The target is the flagellar basal body rod protein FlgB from Ahrensia.

Target sequence: METTSIFSIASTNAQWLSARQATVAGNIANANVTTYKALDTASFADTLNDVTNKMELTNVNHLTGTRSIGDVAIESSGKGVSLEAELAKSSQVRSQTELNTAITSSFHRMLLMTVKP

Starting binder sequence: DTDLKEYISELLYQLYNIDDFDEDFRGIVEEIVERRIKDFGYSDEQYGRIEDRTYERAKRILEKFKEILKSLINQ

This is the structural model for those sequences.
């Protein structure tokens, strides 16, 4: 069975985090607009499943009419912006991005340590 | 966080399913071996020993990385 590679999963996670940060930034920029509804990304699990099953998601004009950032679906929450919630999300995205970078760099560096005689 | 744990779980799943034919693992090991041959000018006999040793070391490092990821999930 062909499986998704470690680096492919890490790449998808980085793309998901980037899309989430962009969505959070947009929400914060519109926090004082009372008619603006906050946007969110789909979950990472849903995004990973969608990327793994590429043939079902080759077209951003999916029947739901969803907006996307790259391969990441963007959905309306139906709620106004809570600045406190968006700032918490921004902090979480930053921490998870740093962790993703640390995980992938540690993995690659550990493998490169086999170069030493 | 549910999204973080799902990410780490998927990484663990892939690490447990790695074998000698995994493209990411093989590609990294091959790059390492090529770099050593280029830098040191090894003979064909030396090449085989370096390649075998590199695969053995990489396999041990994968086991250590599995343990690190397991500890992250259990926090």
């Amino acid at each position: 069975m062909e499986t998704t590679s470690i680096f492919s999963i890490a790449s998808t996670n980085a793309q998901w985090l980037s899309a989430r940060q962009a969505t959070v930034a947009g929400n914060i920029a519109n926090a004082n607009v009372t008619t603006y509804k906050a946007l969110d990304t789909a979950s990472f699990a849903d995004t990973l499943n969608d990327v793994t099953n590429k043939m079902e998601l080759t077209n951003v004009n999916h029947l739901t009419g969803t907006r996307s950032i790259g391969d990441v679906a963007i959905e309306s929450s139906g709620k106004g912006v809570s600045l406190e919630a968006e700032l918490a999300k921004s902090s979480q995205v930053r921490s998870q991005t740093e962790l993703n970078t640390a995980i992938t760099s540690s993995f690659h560096r550990m493998l490169l340590m086999t170069v030493k005689p | 966080d549910t999204d973080l744990k799902e990410y780490i779980s998927e990484l663990l799943y892939q690490l447990y399913n790695i074998d000698d034919f995994d493209e990411d693992f093989r590609g990294i090991v091959e790059e390492i071996v090529e770099r050593r041959i280029k830098d040191f000018g090894y003979s064909d006999e030396q090449y085989g020993r370096i390649e075998d040793r590199t695969y053995e070391r990489a396999k041990r490092i994968l086991e250590k990385f599995k343990e690190i990821l397991k500890s992250l999930i259990n926090q």

All structures and outcomes described here were computed from models of the binding interface, and none was measured.

## Step 1: Y7W and R36K

Introduced into the starting binder, Y7W and R36K compromised the predicted affinity. Tyr7, on the binder's first helix, had lain among target Ile9, Ala10, Asn13 and Phe44 and hydrogen-bonded to Asn100. Binder Arg36, on the second helix, had bonded to the backbone of target Val115. The variant could not be placed reliably. Tryptophan may have been too bulky, or lysine a poorer bonding partner.

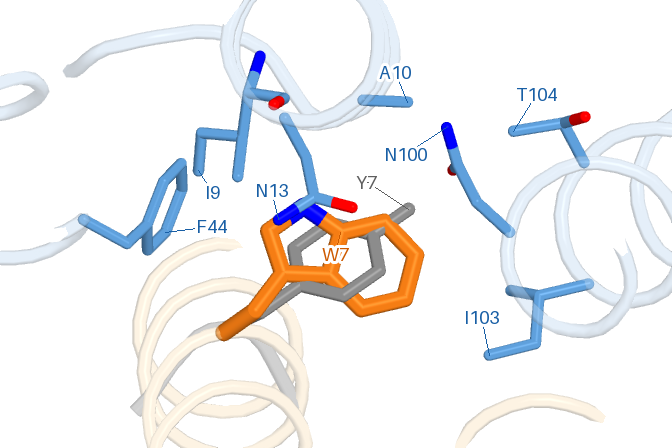
Y7W, overlaid on the earlier pose near target Ile9, Asn13, Phe44 and Asn100, with the old side chain gray, the new one orange and target residues blue. Dashes in these pictures mark polar contacts in a single prediction; the text follows the consensus of the predictions, so the two can differ.

## Step 2: L72A

As a result of L72A, predicted affinity toward the target was reduced. Leu72, late in the binder's third helix, had rested against target Ile103, and with alanine no dependable complex emerged. A methyl group was probably too short to maintain this hydrophobic contact.

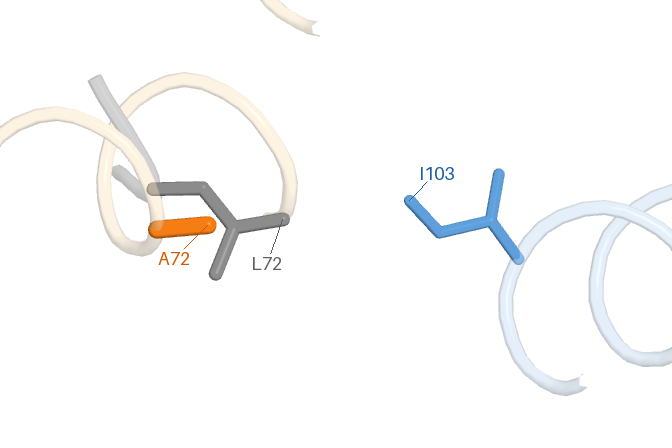
L72A beside target Ile103.

## Step 3: D3K and D24F

For D3K with D24F, modelled binding was lower. Binder Asp3 had touched target Trp16 and Phe44, accepting a hydrogen bond from the latter's backbone, while binder Asp24 had bonded to target Ser5. Neither lysine nor phenylalanine can accept such bonds through its side chain, which may explain why the binding mode became uncertain. The starting design remained the current lead.

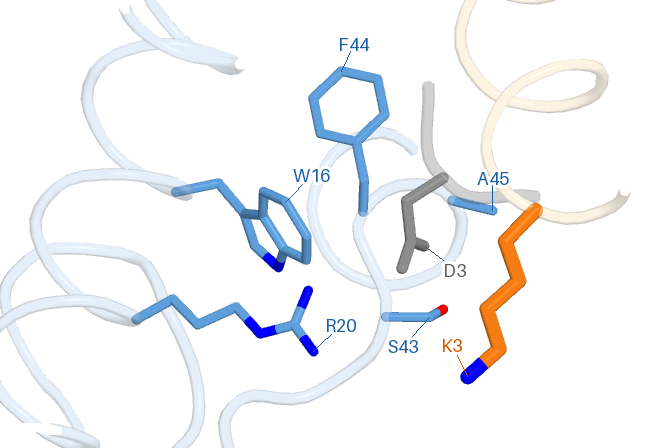
D3K, overlaid on the earlier pose near target Trp16, Arg20 and Phe44.

## Step 4: Y7F and Q14A

When introduced into this binder, Y7F and Q14A improved predicted binding, and both were carried forward. Binder Phe7 kept the tyrosine's neighbours while giving up the hydrogen bond to target Asn100, suggesting that the ring mattered more than the hydroxyl. Binder Gln14 had leaned on target Thr4 and Ile9, whereas alanine only grazed that area. Binder Leu69 also reached target Ile103. Neither change could be credited alone.

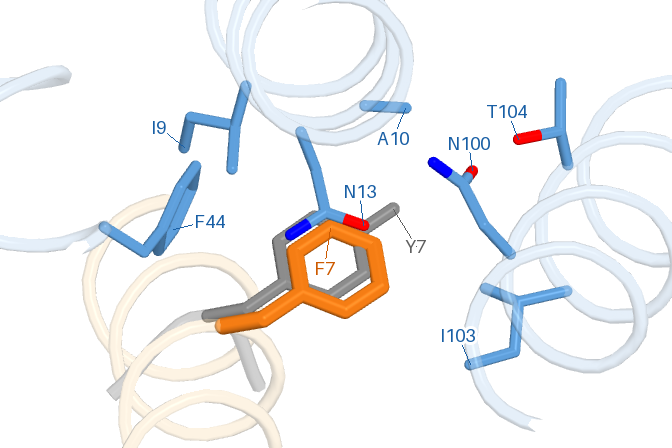
Y7F among target Ile9, Ala10, Asn13, Phe44 and Asn100.

## Step 5: I8S

Introduced into the current lead, I8S severely compromised the computed affinity. Binder Ile8 had only brushed target Ile103, so direct contact hardly explains why the serine variant lacked a credible pose. Isoleucine may instead have supported the binder's hydrophobic core, a role that suits a small polar residue poorly.

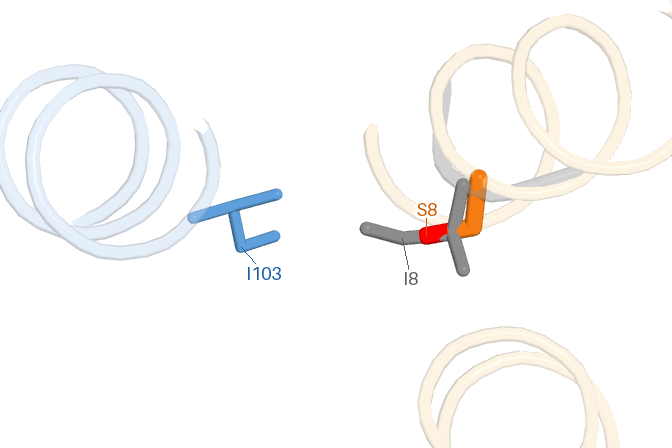
I8S near target Ile103.

## Step 6: L4R

As a result of L4R, predicted affinity was gained, and the variant became the current lead. Like leucine, binder Arg4 lay against target Gln96 and Leu99, and binder Ile8 now met Leu99 too. Arginine's long stem can preserve packing while its polar tip faces water, which plausibly suited this partly polar site.

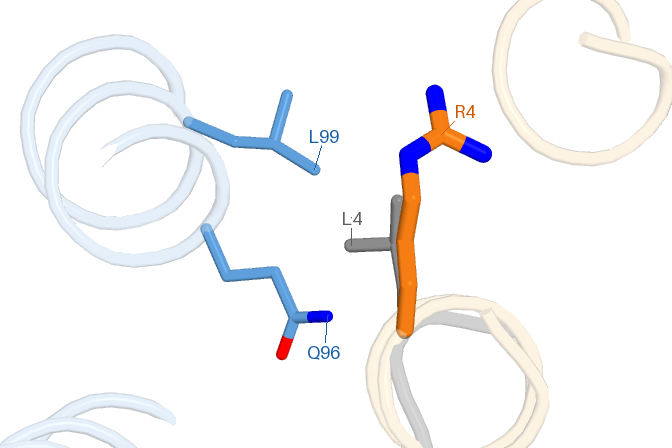
L4R against target Gln96 and Leu99.

## Step 7: D1Y and R53P

For D1Y with R53P, expected binding was far lower, and no trustworthy complex was found. Binder Asp1 had been marginally in contact with target Gln96, as had binder Arg53 with target Lys116 and Pro117. Proline lacks the amide hydrogen that a helix needs, so distortion of the third helix was the likelier cause, though the tyrosine could have contributed.

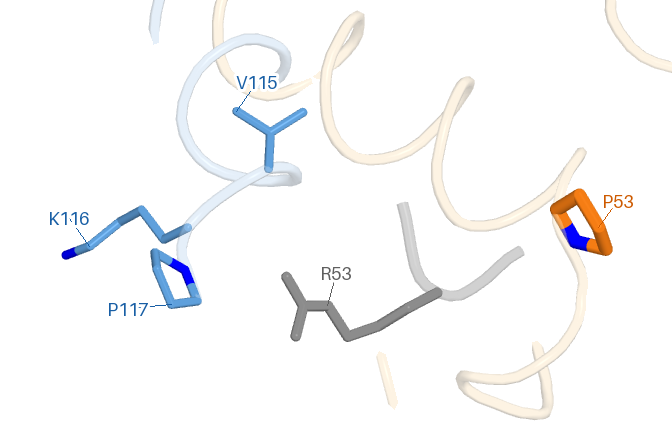
R53P, overlaid on the earlier pose near target Val115, Lys116 and Pro117.

## Step 8: F7M and I32Y

When introduced together, F7M and I32Y greatly impaired predicted binding and left the pose unresolved. Binder Phe7 had filled the site between target Ile9, Phe44 and Asn100, and binder Ile32 had adjoined target Leu111 and Leu112. Flexible methionine may have replaced the flat ring poorly, or tyrosine may have crowded the leucines.

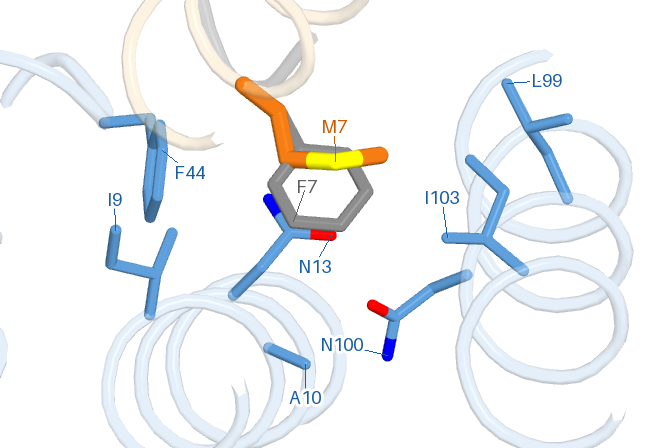
F7M among target Ile9, Asn13, Phe44 and Asn100.

## Step 9: R36E and R53E

Introduced into the current lead, R36E and R53E improved the modelled affinity and were retained. Binder position 36 shifted from target Val115 to Leu112, and Glu53 made no lasting contact. Binder Ile37 gained target Pro117, while binder Arg57 traded its hydrogen bond to the backbone of target Lys116 for packing near that like-charged residue. Less positive charge around Lys116 may have helped, although neither glutamate formed an evident salt bridge.

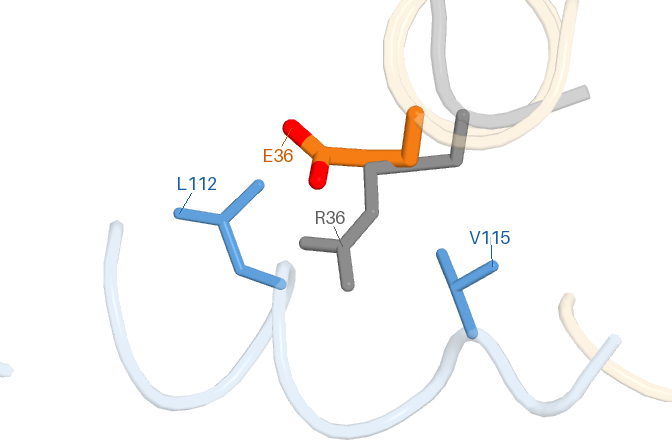
R36E near target Leu112 and Val115.

## Step 10: I37M and F40L

As a result of I37M and F40L, predicted affinity fell. Binder Ile37 and Phe40, the latter in a loop, had both pressed against target Pro117. Met37 only skimmed target Val115, and Leu40 made no consistent contact. New contacts toward the target's N-terminus and Phe107 apparently did not compensate for uncovering the proline, whose ring pairs well with aromatic side chains.

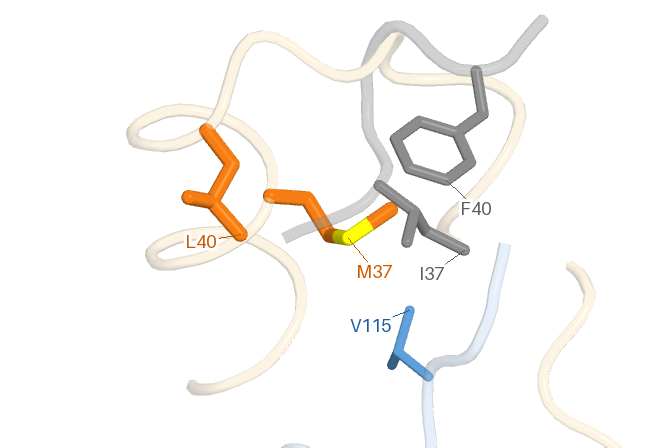
I37M and F40L near target Val115, with the old binder overlaid on the new pose.

## Step 11: F7S and R57E

For F7S with R57E, computed binding was much lower, with no reliable placement on the target. Serine removed the binder ring that had contacted target Ile9 and Phe44. Glutamate could not donate the hydrogen bond that binder Arg57 had made to the backbone of target Thr114. Either loss might have outweighed any attraction to target Lys116.

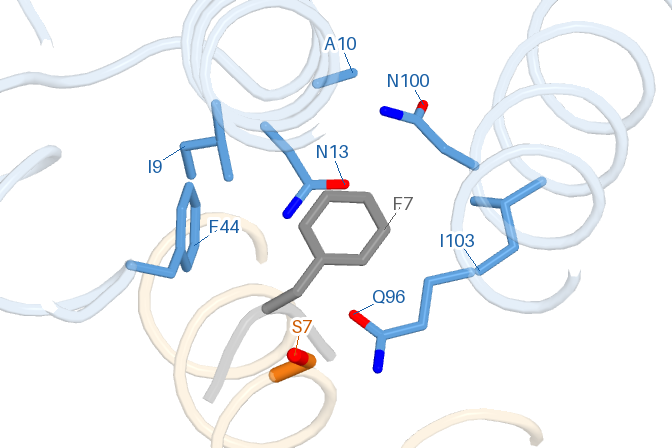
F7S, overlaid on the earlier pose among target Ile9, Asn13, Phe44 and Asn100.

## Step 12: R57K and F65M

When introduced into the current lead, R57K and F65M strongly impaired predicted binding. Binder Lys57 still bonded to the backbone of target Thr114 and also to that of Lys116, but binder Ile37 and Phe40 lost target Pro117. Binder Met65 kept the phenylalanine's contacts with target Phe107 and Met110, but not Ile103. Either loss of packing could have been responsible.

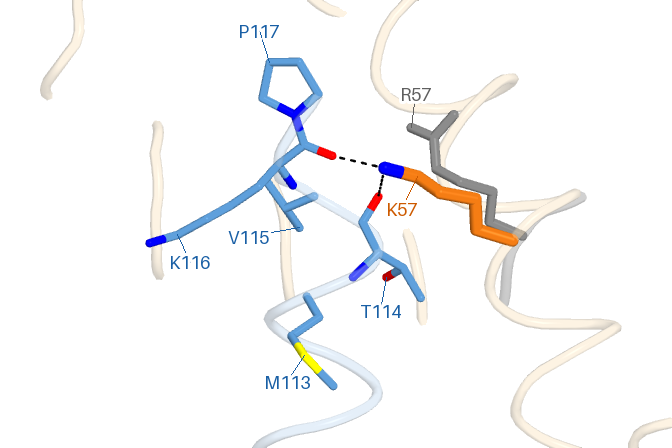
R57K beside target Thr114, Lys116 and Pro117.

## Step 13: R35E and R57Q

Introduced as a pair, R35E and R57Q sharply compromised the expected affinity, and the complex was poorly defined. Binder Arg35 had only lightly touched target His108 and Leu112, whereas binder Arg57 had engaged target Thr114 and Lys116. Shorter, neutral glutamine may have failed to hold the target backbone, but the charge reversal at position 35 could not be cleared of blame.

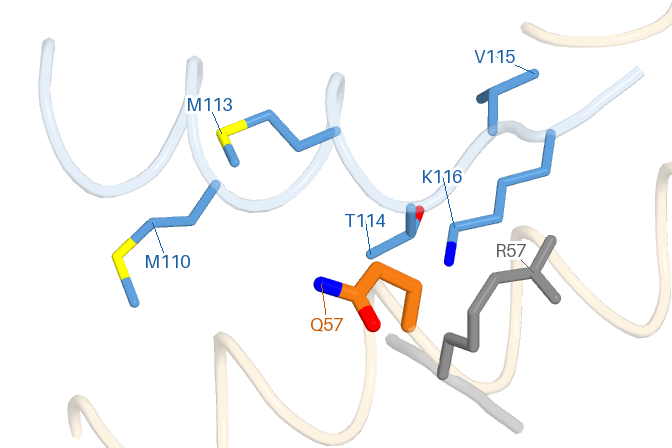
R57Q, overlaid on the earlier pose near target Thr114, Val115 and Lys116.

## Step 14: E36Q and I68F

As a result of E36Q and I68F, much of the predicted affinity was lost. Binder position 36 left target Leu112 and hydrogen-bonded to the Val115 backbone, while position 68 lost its faint contact with target Met110. Binder Ile37, Phe40 and Tyr42 all parted from target Pro117, which probably cost more than the new bond returned.

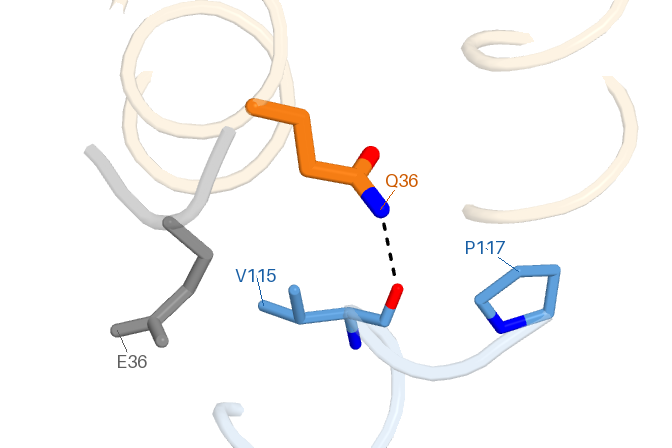
E36Q near target Val115 and Pro117, with the old binder overlaid on the new pose.

## Step 15: R4Q and D24E

For R4Q with D24E, modelled binding was essentially steady, and the current lead was kept. Binder Gln4 preserved the contacts with target Gln96 and Leu99, suggesting that a positive charge was not essential there. Binder position 24 merely exchanged a glancing contact with target Thr3 for one with Glu2.

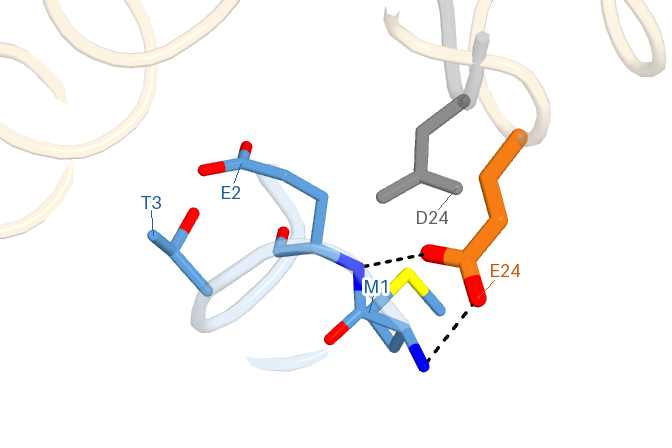
D24E near target Met1, Glu2 and Thr3.

## Step 16: I32F

When introduced into this binder, I32F greatly impaired predicted binding. Binder Phe32 retained target Leu111 and Leu112 and added His108 and Val115, yet binder Ile37, Phe40 and Tyr42 lost target Pro117. The larger ring seemed to displace the target's tail, showing how a side chain can gain neighbours at the expense of the wider interface.

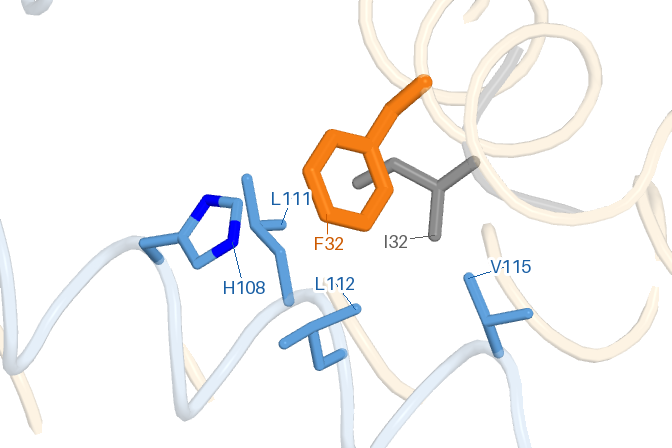
I32F among target His108, Leu111, Leu112 and Val115.

## Step 17: L15K and F25L

Introduced into the current lead, L15K and F25L heavily compromised the computed affinity, and no convincing pose remained. Binder Leu15 had contacted target Ile6, and binder Phe25 had contacted target Leu111. Lysine brought a charge to a hydrophobic contact and leucine reduced the bulk at another, so either could have done the damage.

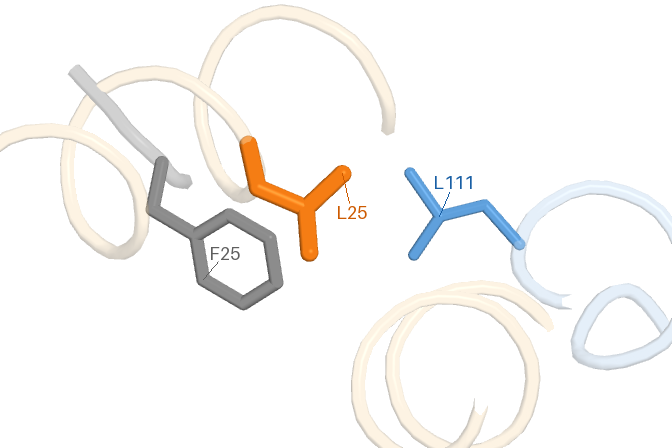
F25L, overlaid on the earlier pose beside target Leu111.

## Step 18: E63D and F65M

As a result of E63D and F65M, predicted affinity was gained, and both changes were kept. Binder position 63 had no persistent target contact before or after. Binder Met65 again held target Phe107 and Met110 without Ile103, while binder Ile61 gained target Thr114 and binder Leu72 gained target Leu99. Flexible methionine may have let the helix settle, though its effect was not isolated. Its acceptance here pointed to R57K as the likelier problem in step 12.

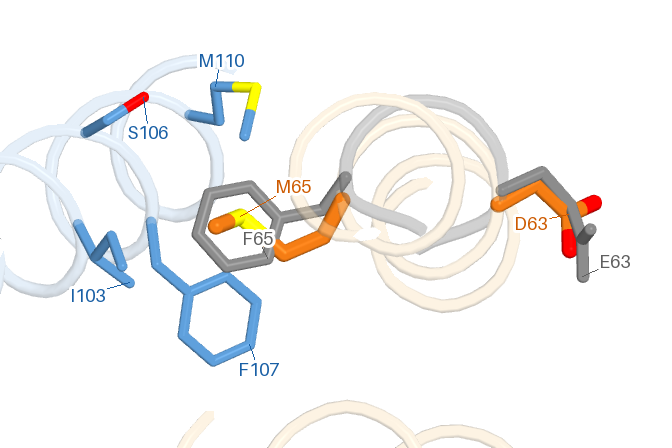
F65M and E63D, with target Ile103, Phe107 and Met110.

## The resulting design

The best design overall came from step 18 and carried L4R, Y7F, Q14A, R36E, R53E, E63D and F65M. Its interface was modelled with confidence, and it was predicted to bind far better than the starting binder.

Final binder sequence: DTDRKEFISELLYALYNIDDFDEDFRGIVEEIVEREIKDFGYSDEQYGRIEDETYERAKRILDKMKEILKSLINQ

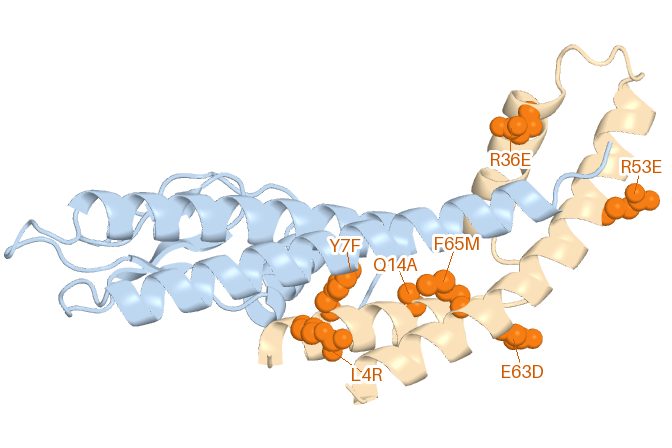
The whole final complex, with the target pale blue, the binder pale orange and side chains that differ from the start shown as orange spheres.

The predictions favored a largely hydrophobic interface spread over all three binder helices. On the first, they favored phenylalanine at position 7 between target Ile9, Phe44 and Asn100, with aliphatic residues at 8, 11 and 15. Binder Asp3 bonded to the target Phe44 backbone, and position 4 accepted arginine or glutamine beside target Gln96 and Leu99. On the third helix, binder Ile61, Leu62, Met65, Leu69 and Leu72 covered the target's nonpolar stripe of Leu99, Ile103, Phe107 and Met110.

Toward the target's C-terminus, the models preferred binder Phe25 and a compact Ile32 against target Leu111, and binder Ile37, Phe40 and Tyr42 around target Pro117. They also favored arginine at 57 for the target Thr114 backbone, with glutamates at 36 and 53, although these preferences, like many others here, rested on paired changes.

The clearest things to avoid, each tested alone, were serine at binder position 8, alanine at 72 and phenylalanine at 32. Paired changes also argued against proline within the third helix, lysine at 15 and the loss of the ring at 7. Added contacts did not rescue predicted binding in any variant that released target Pro117.